User: The target is a bacterial endonuclease: MWYVYVLQSLKNQNWFYKGSTPDLKRRFIQHSSGEVQSTKAYLPVRLVYYESYLTEKSARLRESNIKKSGSVWKPLMDRIKNSLLT

The starting nanobody, numbered sequentially like the target, is: QWQLVESGGGLVQAGGSLRLSCTASGFTDDLLLMGWYRQTAGNEREWVAFIVGDKGPHYADSVKGRFTISRDNAKNTVYLQMNSLKPEDTAVYYCATGDLLDPLNPKYWGQGTPVTVSS

Advisor: All structures and outcomes here are computed predictions, not laboratory measurements.

User: What does p.Leu32Gln do to the nanobody?

Advisor: Predicted affinity is essentially unchanged, so the starting design remains the incumbent. In CDR1, Leu32 rests against target Lys25 and Ile29, whereas glutamine only grazes Ile29. Binder Phe50 also leaves target Leu10, so these contacts seem dispensable.

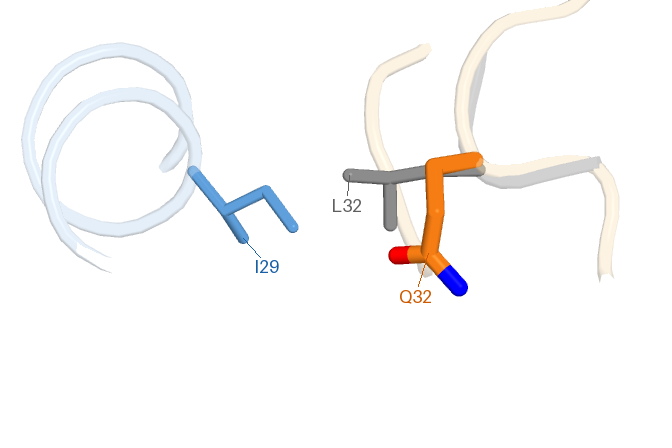
Mutation p.Leu32Gln near target Ile29, with the old binder overlaid on the new pose (old side chain gray, new orange, target blue). Each close-up shows one of several predicted models, with close polar atoms joined by dashes; a bond that most other predictions lack is treated as absent in the text.

User: And p.Lys55Leu?

Advisor: Predicted affinity falls, and the incumbent stays. Lys55 in CDR2 merely brushes target Ser33, and the variant cannot be placed reliably, so contacts do not explain the loss.

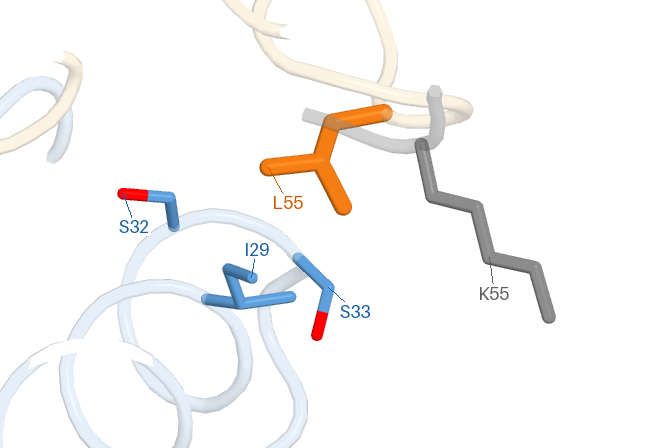
Mutation p.Lys55Leu beside target Ile29, Ser32 and Ser33.

User: What about p.Asp30Lys + p.Lys55Arg + p.His58Phe?

Advisor: Predicted affinity is lower, so none is kept. His58 in CDR2 hydrogen-bonds to the target's Ser32 backbone and touches Leu43 and Pro44, while binder Asp30 and Lys55 hardly engage. Phenylalanine cannot make that bond, which may matter, but the pose is uncertain and no mutation is isolated.

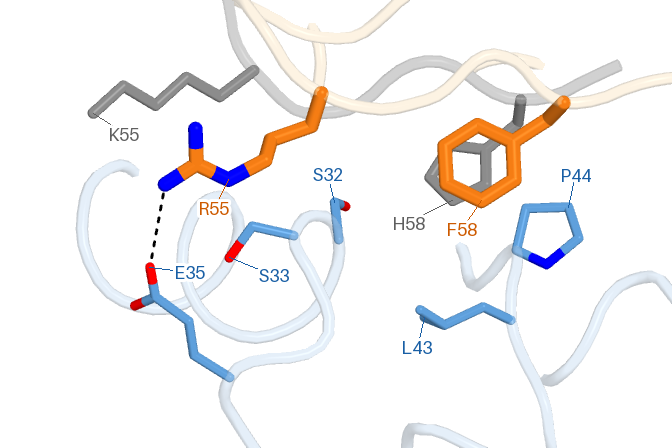
Mutations p.Lys55Arg + p.His58Phe with target Ser32, Ser33, Glu35, Leu43 and Pro44.

User: How does p.Val52Asn + p.Leu101Tyr + p.Asp102Thr fare?

Advisor: Predicted affinity falls, leaving the incumbent in place. Binder Val52 lies against target Phe28, Ile29 and Ser32. In CDR3, Leu101 meets target Phe28 and Leu47, and Asp102 forms a salt bridge with target Arg46. Losing that charge could hurt, though the variant has no dependable pose to inspect.

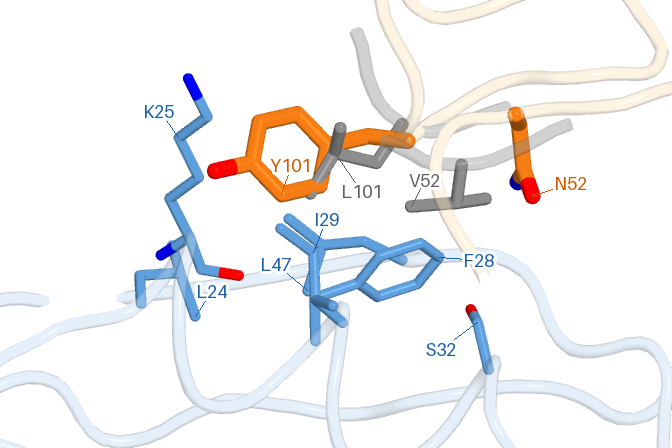
Mutations p.Val52Asn + p.Leu101Tyr around target Phe28, Ile29, Ser32 and Leu47.

User: And p.Leu101Met?

Advisor: Predicted affinity holds about level, so leucine stays. Methionine preserves the packing and the backbone hydrogen bond to target Leu47, and also reaches target Leu24 and Lys25. Binder Val52 and Asp102 lose some packing, perhaps offsetting this.

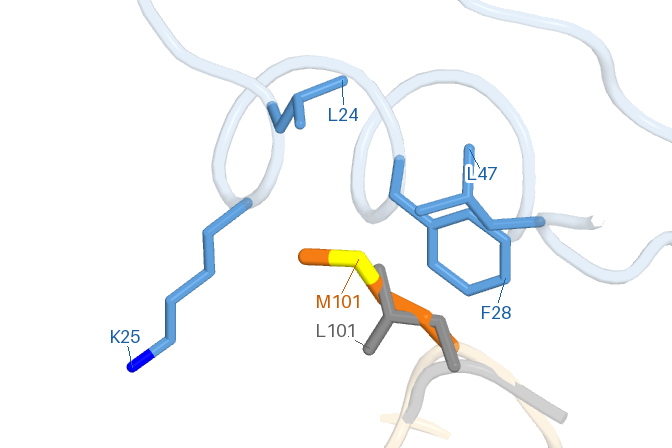
Mutation p.Leu101Met among target Leu24, Lys25, Phe28 and Leu47.

User: What does p.Gly56Asn do?

Advisor: Predicted affinity rises, making this the incumbent. Gly56 in CDR2 scarcely reaches the target's helical Ser32 and Ser33. Asparagine settles against both, probably filling space that glycine leaves empty.

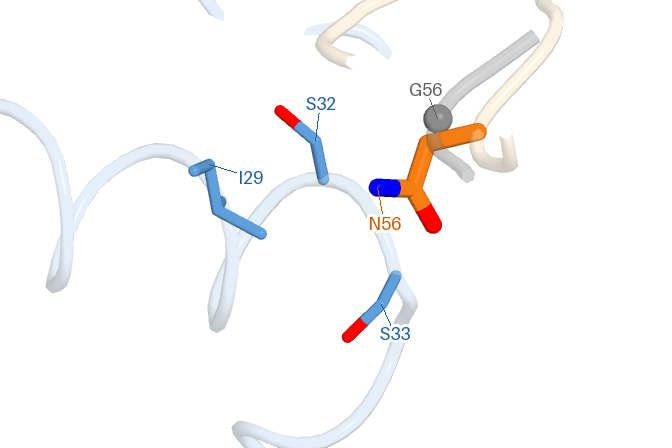
Mutation p.Gly56Asn beside target Ile29, Ser32 and Ser33.

User: What about p.Leu101Tyr alone?

Advisor: Predicted affinity is much higher, and tyrosine joins the incumbent. It keeps leucine's contacts and adds target Lys25, while binder Leu100 gains target Lys25 and Phe28. The broad ring seems to suit this helix face, outweighing packing lost by binder Leu32, Val52 and Asn56. The earlier loss involving tyrosine therefore probably reflects its companion mutations or its background.

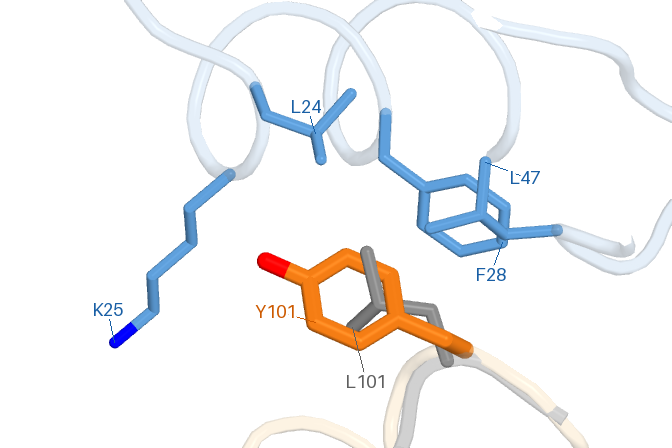
Mutation p.Leu101Tyr among target Leu24, Lys25, Phe28 and Leu47.

User: And p.Val52Ile + p.Lys55Arg + p.Leu104Ile?

Advisor: Predicted affinity rises, and all three carry forward. The larger Ile52 meets target Ser32 more fully, position 55 still lacks a steady partner, and Ile104 in CDR3 keeps target Leu10 but releases Arg46. Binder Tyr101 gains a hydrogen bond to the target's Lys25 backbone, while binder Phe50 and Leu100 shed some packing. No single mutation can be credited.

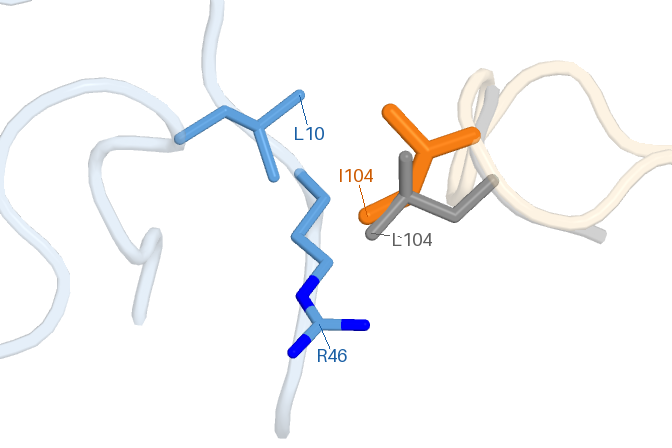
Mutation p.Leu104Ile with target Leu10 and Arg46.

User: How does p.Leu32Phe + p.Phe50Leu + p.Ile104Leu compare?

Advisor: Its predicted affinity is lower, so the incumbent stands. Binder position 32 trades target Lys25 for Ile29, Leu50 retains target Pro44, and Leu104 regains target Arg46. The side chains of binder His58 and Tyr101 lose their hydrogen bonds to the target backbone, which may outweigh any added packing.

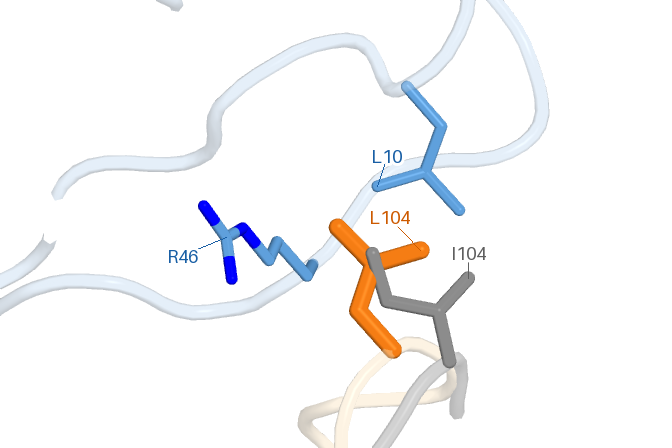
Mutation p.Ile104Leu with target Leu10 and Arg46.

User: What happens with p.Tyr101Arg?

Advisor: Predicted affinity falls sharply, and tyrosine stays. Arginine still meets target Phe28 and Leu47 but loses both the packing and the hydrogen bond at Lys25. A flexible, positive side chain is probably a poor match for a largely nonpolar patch beside a lysine.

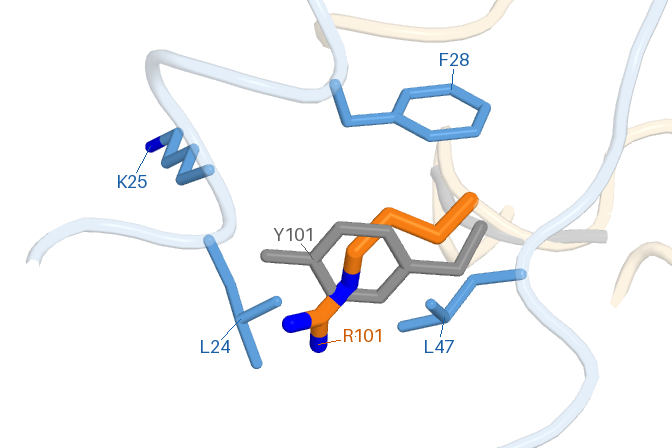
Mutation p.Tyr101Arg among target Leu24, Lys25, Phe28 and Leu47.

User: And p.Asp102Glu?

Advisor: Predicted affinity is lower, so aspartate remains. Glutamate keeps the salt bridge to target Arg46 and even adds packing there. The contacts offer no explanation, though the longer side chain might fit less comfortably.

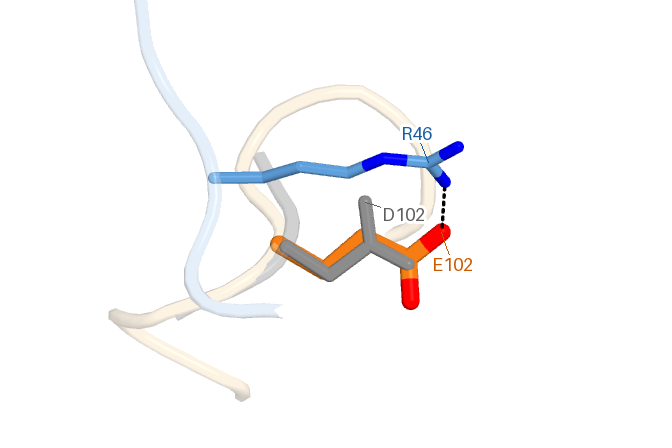
Mutation p.Asp102Glu beside target Arg46.

User: What about p.Ile52Gln + p.Tyr101Leu + p.Asp102Tyr?

Advisor: Predicted affinity is far lower, and the variant is dropped. Its pose is unreliable, so whether Gln52 still reaches target Ser32 is unknown. Leu101 lacks a hydroxyl for the target's Lys25 backbone, and Tyr102 lacks a charge for target Arg46. Either could contribute.

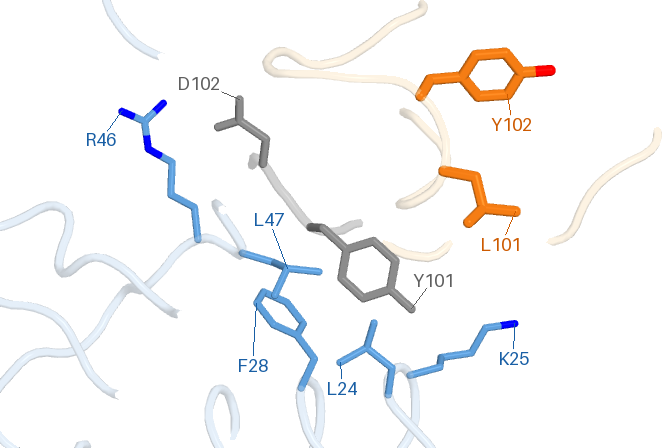
Mutations p.Tyr101Leu + p.Asp102Tyr overlaid on the incumbent's pose, near target Lys25, Phe28, Arg46 and Leu47.

User: How does p.Phe50Pro + p.Tyr101Phe + p.Asn105Asp fare?

Advisor: Predicted affinity falls, and the incumbent holds. Pro50 gives up target Pro44, and Asp105 loses a glancing contact with target Arg46. Phe101 keeps the ring's packing and adds target Leu24, but cannot hydrogen-bond to the Lys25 backbone. The hydroxyl may matter, but this variant does not isolate it.

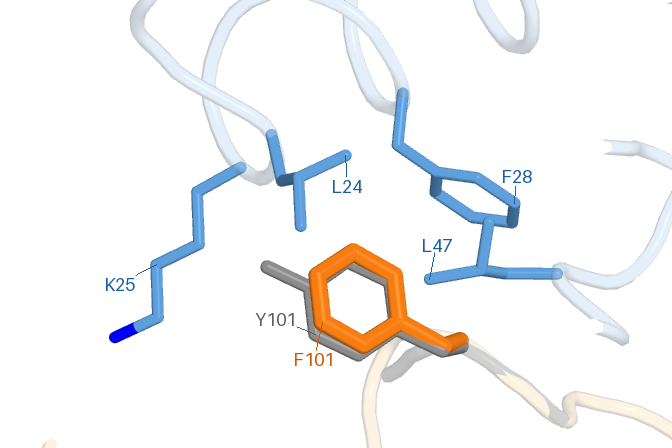
Mutation p.Tyr101Phe among target Leu24, Lys25, Phe28 and Leu47.

User: And p.Gly53Thr + p.Asn56Ala + p.Leu100Ile?

Advisor: Predicted affinity is higher, giving a new incumbent. Thr53 reaches target Ile29, where glycine has no steady contact. Ala56 touches target Ser32 as well as Ser33, and Ile100 touches target Ile29 as well as Phe28. Binder Arg55 gains a salt bridge with target Glu35, while Ile52 leaves target Ser32. Fuller coverage of the helix plausibly helps, but the credit belongs to the set.

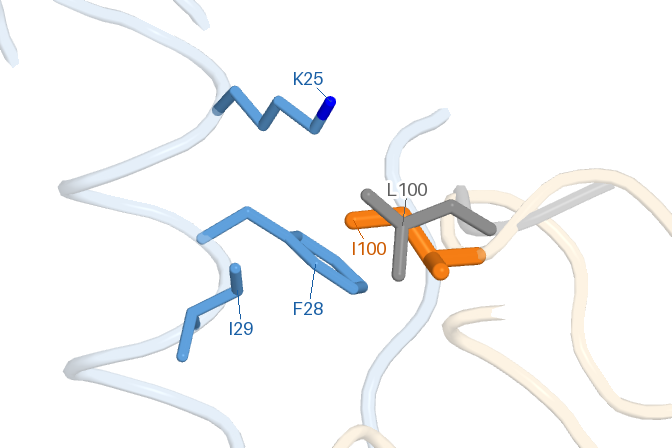
Mutation p.Leu100Ile with target Lys25, Phe28 and Ile29.

User: What does p.Arg55Ser do?

Advisor: Predicted affinity hardly moves, so arginine stays. Serine loses the salt bridge to target Glu35 and only skims Ser33. That suggests the bridge adds little, as is common for charge pairs exposed to water.

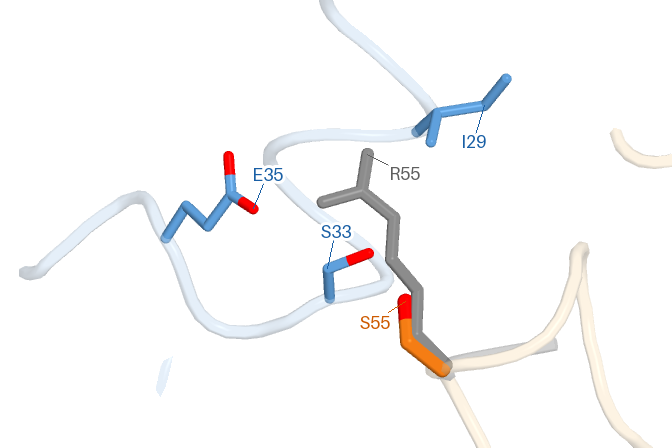
Mutation p.Arg55Ser near target Ile29, Ser33 and Glu35.

User: What about p.Arg55Tyr + p.Tyr101Trp + p.Asp102Trp?

Advisor: Predicted affinity falls steeply, and none is kept. Tyr55 exchanges the bridge to target Glu35 for contact with Ser33. Trp101 adds target Leu24 but loses the Lys25 hydrogen bond. Trp102 bonds to the target's Leu47 backbone instead of pairing with Arg46. Since the Glu35 bridge seems expendable, the tryptophans are the likelier cause.

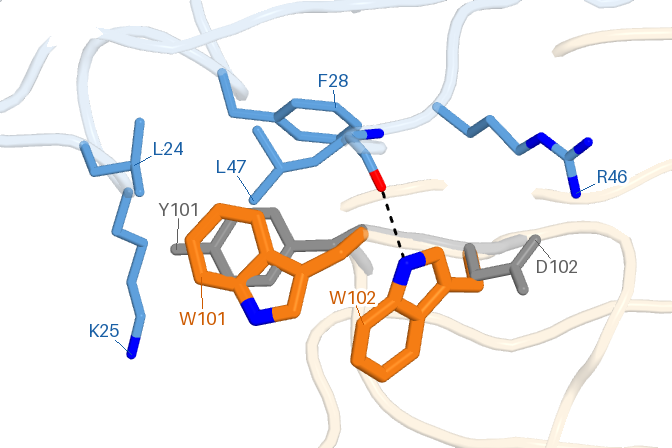
Mutations p.Tyr101Trp + p.Asp102Trp around target Leu24, Lys25, Phe28, Arg46 and Leu47.

User: Which design is best overall?

Advisor: The incumbent, carrying p.Val52Ile + p.Gly53Thr + p.Lys55Arg + p.Gly56Ala + p.Leu100Ile + p.Leu101Tyr + p.Leu104Ile, has a confidently modelled interface and far higher predicted affinity than the start. Its sequence is: QWQLVESGGGLVQAGGSLRLSCTASGFTDDLLLMGWYRQTAGNEREWVAFIITDRAPHYADSVKGRFTISRDNAKNTVYLQMNSLKPEDTAVYYCATGDIYDPINPKYWGQGTPVTVSS

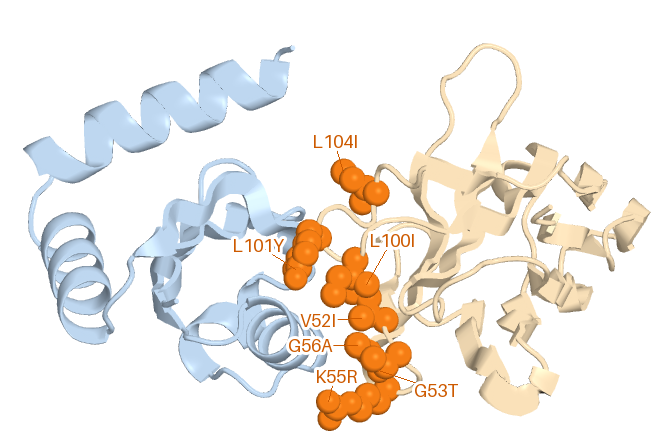
The final complex, with the target pale blue, the binder pale orange and side chains that differ from the start as orange spheres.

User: What does this target want from a binder?

Advisor: The predictions most clearly favor tyrosine at binder position 101, which lies against target Lys25, Phe28 and Leu47 and hydrogen-bonds to the backbone of Lys25 and Leu47. Beside it, they favor the short, acidic Asp102 facing target Arg46.

Along the target helix from Phe28 to Ser33, they favor compact side chains: binder Thr53, Ala56 and Ile100, supported as a group. Binder His58 bonds to the target's Ser32 backbone and joins the aromatic Trp47 and Phe50 around target Pro44, while nonpolar Ile104 covers target Leu10. Binder position 55 accepts arginine or serine.

They disfavor arginine at 101, glutamate at 102 and leucine at 55, along with the combinations that remove the charge at 102 or replace binder His58 or Phe50.